# A minibinder against the helix and aromatic patch of YhcR

The surface this binder covers has two parts: a leucine-rich helix near the target's N-terminus, and a patch of tyrosines bordered by lysine and arginine. The target is the DNA/RNA endonuclease YhcR with UshA esterase domain, from Armatimonas, and the sequence may represent only one domain.

Target sequence: MLKRSLSLVAALCALSFSLVHAQDDTKPAAREAAKPQASVASKTAKFGTVKLGDGSVKLGDGSVTKALKATDLAGAKKLIGKEAAFEGTVATVYTPKGNGLLILNFDKNYRNALTAVLRSKNYAEFPDMQTLKGKHVLVTGKFEDYKGSAELVLTKPDQIKLITE

Starting binder, 86 residues: QNPDEYFIVYVRRPDGSVESVRVSLDDKEAMKIIYEFIKDIKDMKIVENIITFVVDGNTYTFEFSDQQAMQSFDIIMDELEEEENQ

This is the structural model for those sequences.
């Protein structure tokens, strides 16, 4: 049986002959077809500021911890499931087309540092995140598991602050 | 976000022959074909903007236009995996 007689390249080239299949699921929406929420940043909100000091950070649950460096992937992995903090300089602010997501990367190679992600349903609670490029920030919240690596999901604007001095 | 974000898929066969195709990240059918081809592969090497793996003696390389294209690819593959698990 010749299951792989066609290479991936040949299969991709053959797409020019295959017809586009209709995609269609017009099943009546649940009665509540929620309106698209505003997916733009707040025009009036501003980022808070913080002095990092000795690196101690008070978390939303009242506990105190040290902020990890954004490149400390191994340390962050140990904190998955827990409230924690990291700090770093924002390398890029990336909004992939079509998926309602904004990603803060803390290294030019996105795989080398922690990320913070903001979903479009929450954009309106935050200032313009694009202004964070190149800024030193403190990010706080629950470290979530993303395929064995830690990431931080932003839902409230006080989770991210500009670090001064 | 650049609407022309893309990657090039190369295959090098044991006889040394090479074929390639340029893939746009917006090509949903191409992304599904790629997902089905790679979803069970565990031994991928990732260096900078390049993913390399071997299937049936053929060496495959995905060369992404930049880091953002590669990051978008990861997100698309995750979305397809989530759809499969529903």
């Amino acid at each position: 049986m010749l299951k792989r007689s066609l290479s991936l390249v040949a299969a991709l080239c053959a797409l020019s002959f295959s017809l586009v299949h209709a995609q269609d699921d017009t099943k009546p929406a649940a009665r509540e077809a929620a309106k698209p929420q505003a997916s733009v940043a707040s025009k009036t909100a501003k980022f808070g500021t913080v002095k990092l000091g000795d690196g101690s950070v008070k978390l939303g649950d009242g506990s105190v911890t040290k902020a990890l460096k954004a490149t400390d992937l191994a340390g962050a992995k140990k904190l998955i499931g827990k409230e924690a903090a990291f700090e770093g300089t924002v390398a890029t602010v990336y909004t992939p087309k079509g998926n309602g997501l904004l990603i803060l990367n803390f290294d030019k190679n996105y795989r080398n540092a922690l990320t913070a992600v903001l979903r479009s349903k929450n954009y309106a609670e935050f200032p313009d995140m694009q202004t964070l490029k190149g800024k030193h920030v403190l990010v706080t919240g629950k470290f979530e598991d993303y395929k064995g690596s830690a990431e931080l999901v932003l839902t409230k604007p006080d989770q991210i602050k500009l670090i001064t001095e | 976000q650049n609407p022309d974000e893309y990657f090039i898929v190369y295959v090098r066969r044991p006889d040394g022959s090479v074929e390639s195709v340029r893939v746009s990240l917006d090509d949903k059918e191409a992304m599904k074909i790629i997902y089905e081809f790679i979803k069970d592969i565990k031994d991928m090497k990732i260096v900078e903007n390049i993913i390399t793996f071997v299937v049936d003696g053929n060496t495959y390389t995905f060369e992404f236009s930049d880091q953002q294209a590669m990051q978008s690819f990861d997100i698309i593959m995750d979305e397809l995996e989530e759809e499969e698990n529903q």

The binder's strands and first helix meet target L8, V9, L12 and L15, while its second helix runs across target Y94, Y110 and Y146. All structures and outcomes here are computed rather than measured. Each trial makes substitutions in the current lead, the best binder so far, and is compared with it.

## The second helix and the tyrosine patch

If Q71->M/E81->F is applied to the starting binder, predicted binding falls sharply. Binder Q71 lies against target Y94, I103 and Y110 and hydrogen-bonds to N105, while binder E81 forms a salt bridge with target K147. Neither hydrophobic replacement can reproduce those polar interactions, but the variant has no reliable pose to show which loss matters.

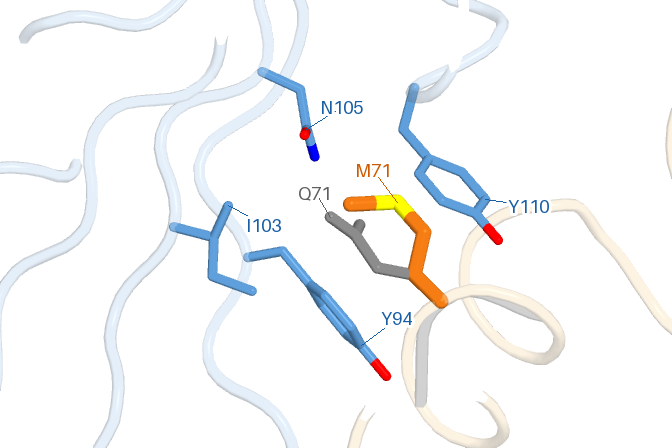
Q71->M overlaid on the earlier pose, with the old side chain gray, the new one orange, and target Y94, I103, N105 and Y110 blue. Throughout, dashed lines are the polar contacts of just the one model drawn; the text counts only contacts that most of the models share.

Q67->E/D74->P, in the same helix, greatly weakens modelled binding. Binder Q67 ordinarily hydrogen-bonds to the backbone of target Y110, and binder D74 engages target Y110 and R111. Proline removes that carboxylate and may distort the helix, although the variant cannot be placed with confidence.

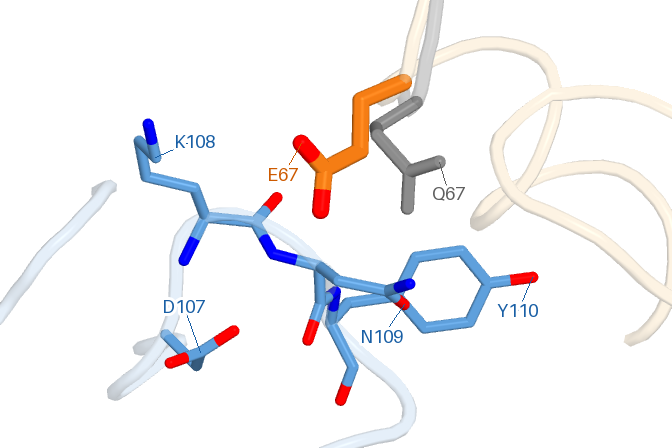
Q67->E overlaid on the earlier pose, beside target K108, N109 and Y110.

For S72->G, the predicted effect on binding is favorable, and this variant becomes the current lead. Serine hydrogen-bonds to target Y94, whereas glycine only grazes it. Losing a bond does not explain a gain; possibly the tyrosine sits more comfortably with the side chain gone.

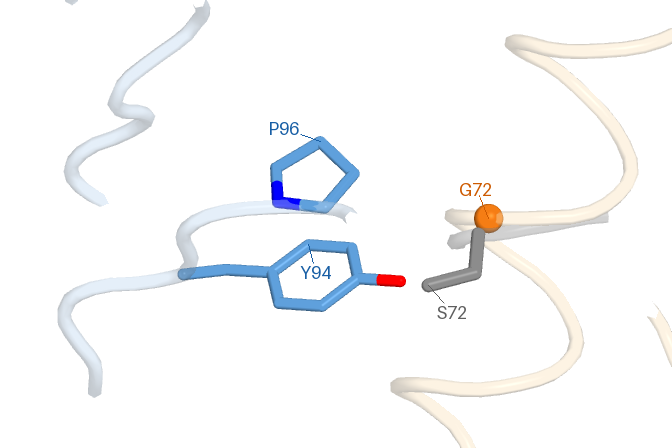
S72->G beside target Y94 and P96.

With D26->V/Q71->R/D74->Q, binding is expected to drop steeply. The substitutions remove the acidic partners of target K97 and R111 and put a long cation where glutamine meets target N105. No dependable pose emerges, and a poorer charge match with this basic surface is a plausible cause.

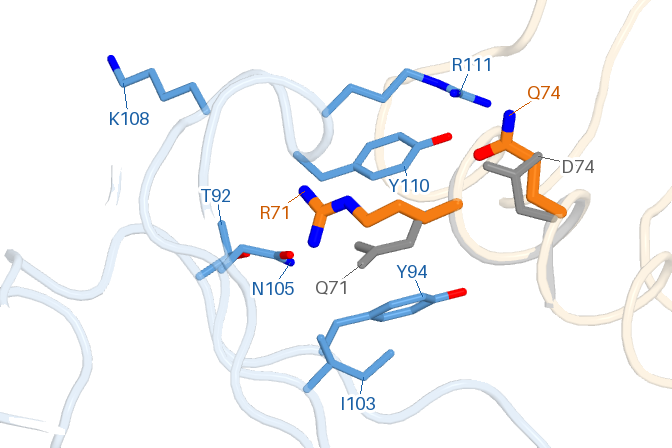
Q71->R/D74->Q overlaid on the earlier pose, among target Y94, N105, Y110 and R111.

A single substitution, Q71->W, severely weakens predicted binding and leaves the binder's placement uncertain. Glutamine fits against target Y94 and Y110 while offering its amide to N105. The indole is probably too bulky for that space, and here the loss belongs to position 71 alone.

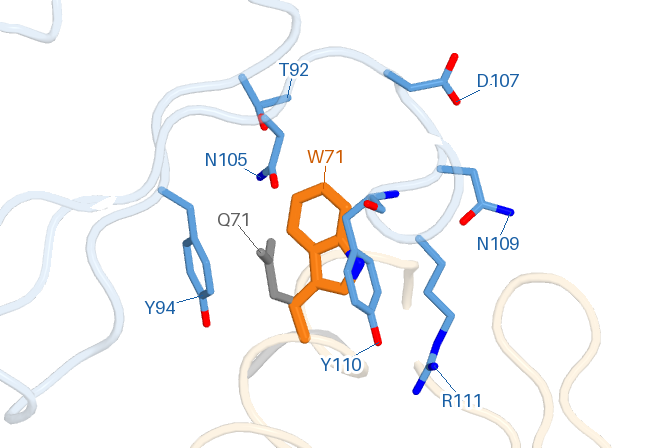
Q71->W overlaid on the earlier pose, among target Y94, N105 and Y110.

## The leucine-rich helix and the neighboring patch

The computed verdict on I34->L/F37->H is neutral, so the current lead stays. Leucine only brushes target L8 and L12, where isoleucine is well seated. Histidine keeps phenylalanine's contact with target L8 and adds a hydrogen bond to the backbone of L6. Nearby contacts are both gained and lost, and the changes may cancel.

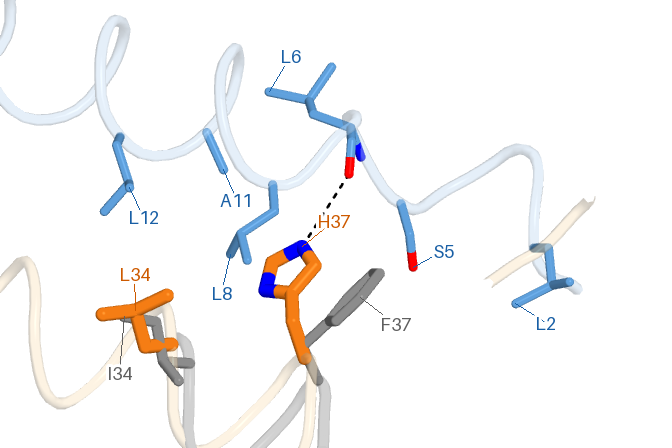
I34->L/F37->H beside target L6, L8, A11 and L12.

If the binder takes F37->W/D74->Y, modelled binding goes far down. Tryptophan enlarges the ring resting on target L8, and tyrosine removes the charge paired with target R111. Either crowding or the missing salt bridge could be responsible, and there is no trustworthy structure to distinguish them.

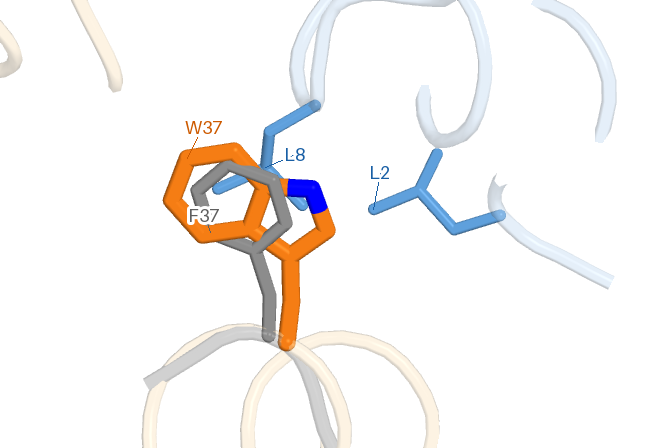
F37->W overlaid on the earlier pose, near target L2 and L8.

Spanning both surfaces, Y60->Q/Q71->E greatly weakens expected binding, with no convincing bound arrangement. Position 60 loses the ring that covers target L8. Glutamate at 71 keeps glutamine's shape but cannot donate a hydrogen bond, and its charge may be costly to bury between the target's tyrosines.

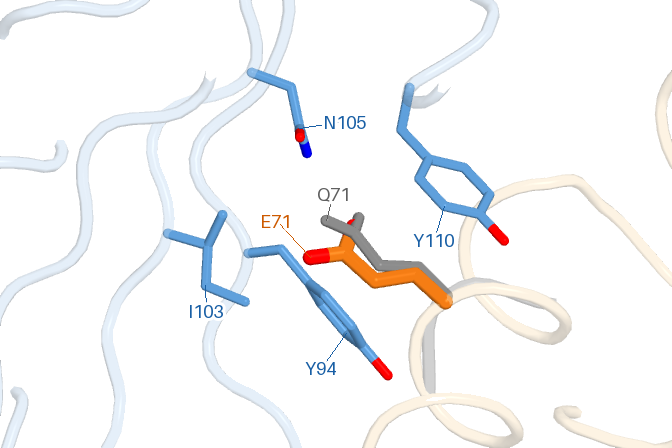
Q71->E overlaid on the earlier pose, among target Y94, I103, N105 and Y110.

## Loops, strands and the interface rim

E5->V/D27->K/I75->V is predicted to be neutral and is not kept. Binder position 5 loses its hydrogen bond to target Y94, position 27 loses faint contact with target L15 and L19, and position 75 trades target P96 for L101. The salt bridge from binder D26 to target K97 also disappears, suggesting some tolerance in these loop contacts.

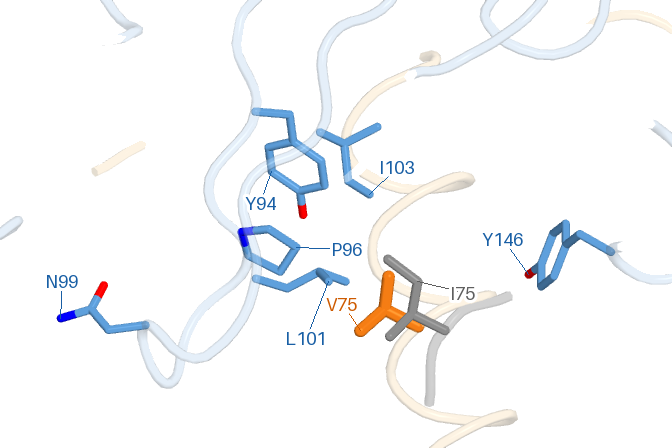
I75->V near target Y94, P96, L101 and I103.

If E19->D is applied, computed binding stays flat, and the current lead is unchanged. Glutamate merely skims target S7 and V9, and the shorter aspartate skims only the latter, so there seems little to lose.

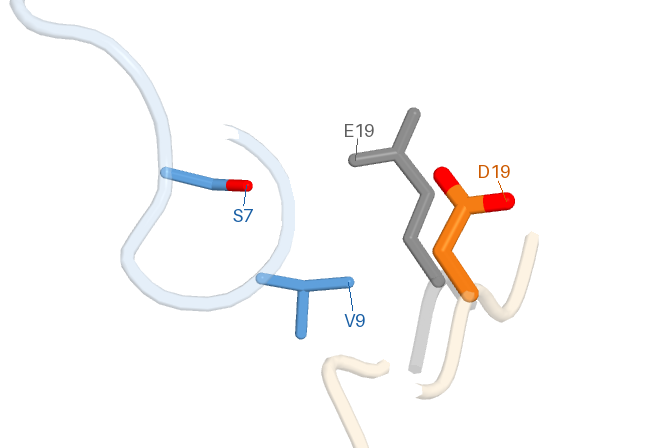
E19->D beside target S7 and V9.

With a change in each binder helix, A30->M/D78->Q leaves predicted binding as it is and is set aside. Methionine reaches target L12, L15 and S16, where alanine makes scant contact. Glutamine still rests against target Y146 and K147 but lacks aspartate's hydrogen bond and salt bridge. Better packing may offset that polar loss.

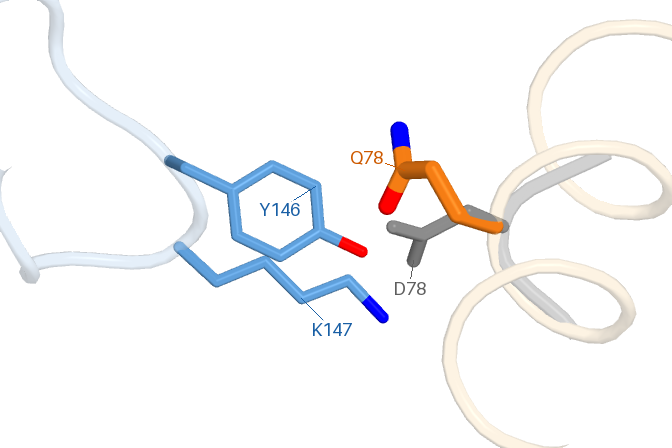
D78->Q beside target Y146 and K147.

For E5->D/F62->Y, the modelled effect is neutral, and neither is retained. Aspartate preserves the hydrogen bond to target Y94, while tyrosine gives up phenylalanine's contact with target L8. The pose shifts, bringing binder F37 and Y60 against target C13 and taking binder V9 and V11 off target V9, apparently an even exchange.

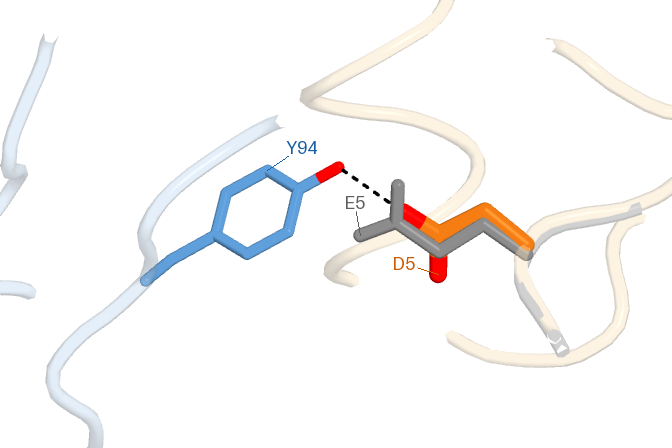
E5->D beside target Y94, with the old binder overlaid on the new pose.

With V11->Q/D27->N, predicted binding goes up, and both join G72 in the current lead. Glutamine maintains valine's contact with target V9 and adds a hydrogen bond to S7, a sensible match for adjacent nonpolar and hydroxyl groups. Position 27 still only grazes target L15 and L19, while binder Q68 gains a bond to target T92. Q11 offers the clearer explanation, though its effect is not isolated.

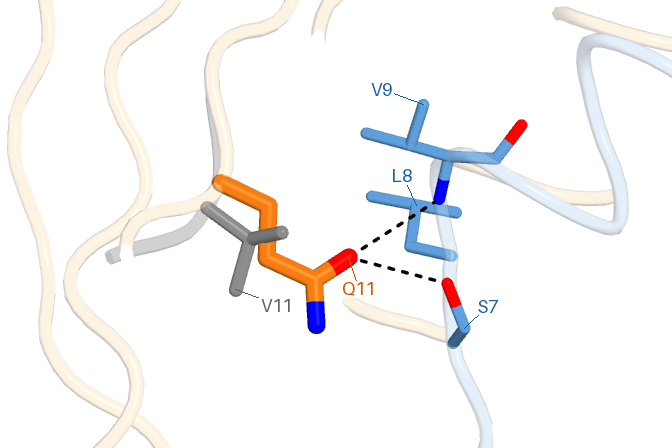
V11->Q beside target S7, L8 and V9.

## The charged border of the tyrosine patch

E48->D/M70->S weakens computed binding and is dropped. Position 48, previously out of contact, makes a backbone hydrogen bond to target R111. Serine stays against target Y110, as methionine does, and adds bonds to it and R111. However, binder Q67 and Q68 lose their bonds to target Y110 and T92 respectively, so the local gains may come at their neighbors' expense.

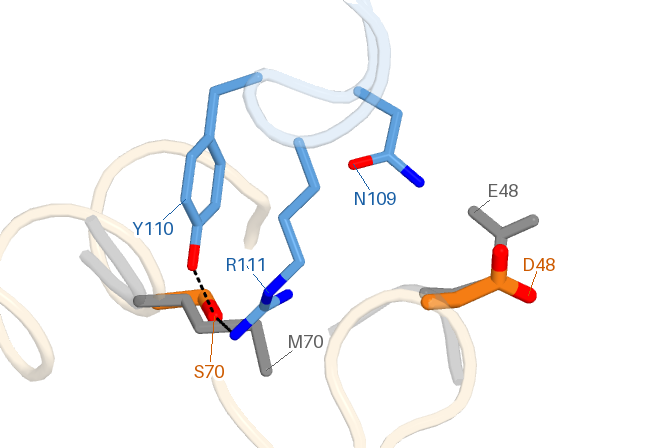
E48->D/M70->S near target N109, Y110 and R111.

The prediction for Q67->Y/Q68->D/E81->K is favorable, and all three enter the current lead. Tyrosine lies against target K108 and N109, giving up glutamine's bond to Y110. Aspartate retains the backbone hydrogen bond to target Y94 but releases T92, and lysine abandons the salt bridge to target K147. The broad aromatic contact may outweigh these losses, but no single substitution can be credited.

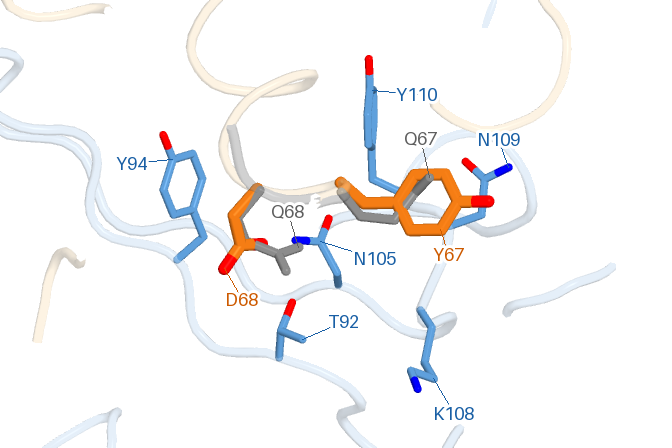
Q67->Y/Q68->D among target T92, Y94, K108 and N109.

If N58->D/M70->S/K81->E is applied, expected binding stays level, and the current lead stands. Position 58 has no lasting target contact in either form. Serine again bonds to target Y110 and R111, and glutamate restores the salt bridge to K147. The contacts do not explain why these additions bring no gain.

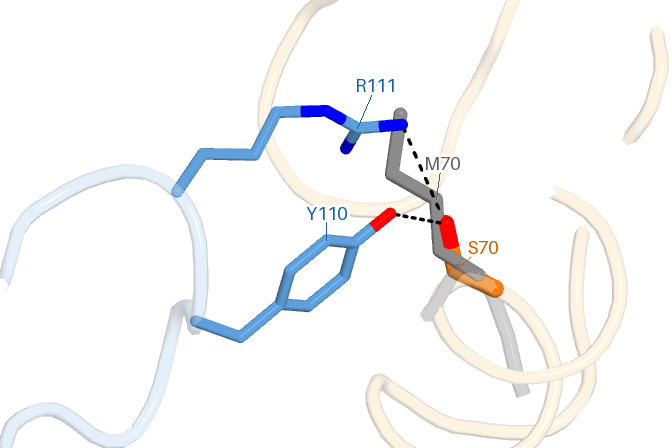
M70->S beside target Y110 and R111.

## The interface as a whole

The best design carries V11->Q/D27->N/Q67->Y/Q68->D/S72->G/E81->K. Its interface is confidently modelled, and its predicted binding is far better than that of the starting binder.

Final sequence: QNPDEYFIVYQRRPDGSVESVRVSLDNKEAMKIIYEFIKDIKDMKIVENIITFVVDGNTYTFEFSDYDAMQGFDIIMDELKEEENQ

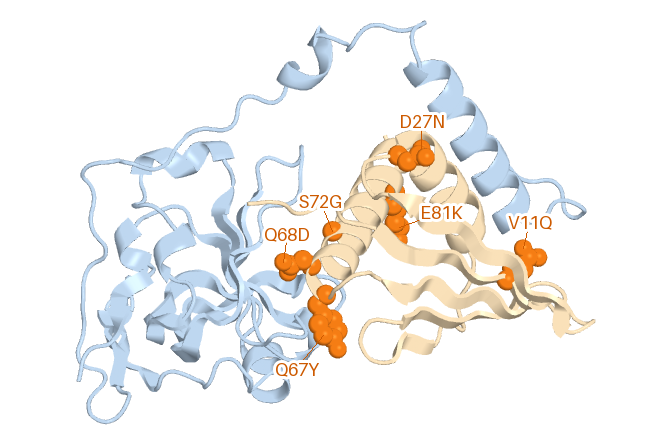
The final complex, with the target pale blue, the binder pale orange, and side chains that differ from the start as orange spheres.

The predictions favor a neutral amide at binder position 71, fitted against target Y94 and Y110 and bonded to N105. They also favor aspartate at 74, facing target Y110 and R111. Every variant altering either position fares far worse, although only Q71->W is tested alone. Bulk or charge at 71 and loss of the acid at 74 are therefore best avoided.

Around this center, the predictions favor glycine at 72 and, with their companion substitutions, glutamine at 11 and tyrosine at 67. Nonpolar and aromatic side chains at binder positions 9, 21, 33, 34, 37, 60 and 62 cover the target's leucine-rich helix, with some latitude at 34, 37 and 62. Salt bridges to target K97 and K147 appear negotiable, and extra hydrogen bonds alone do not ensure stronger predicted binding.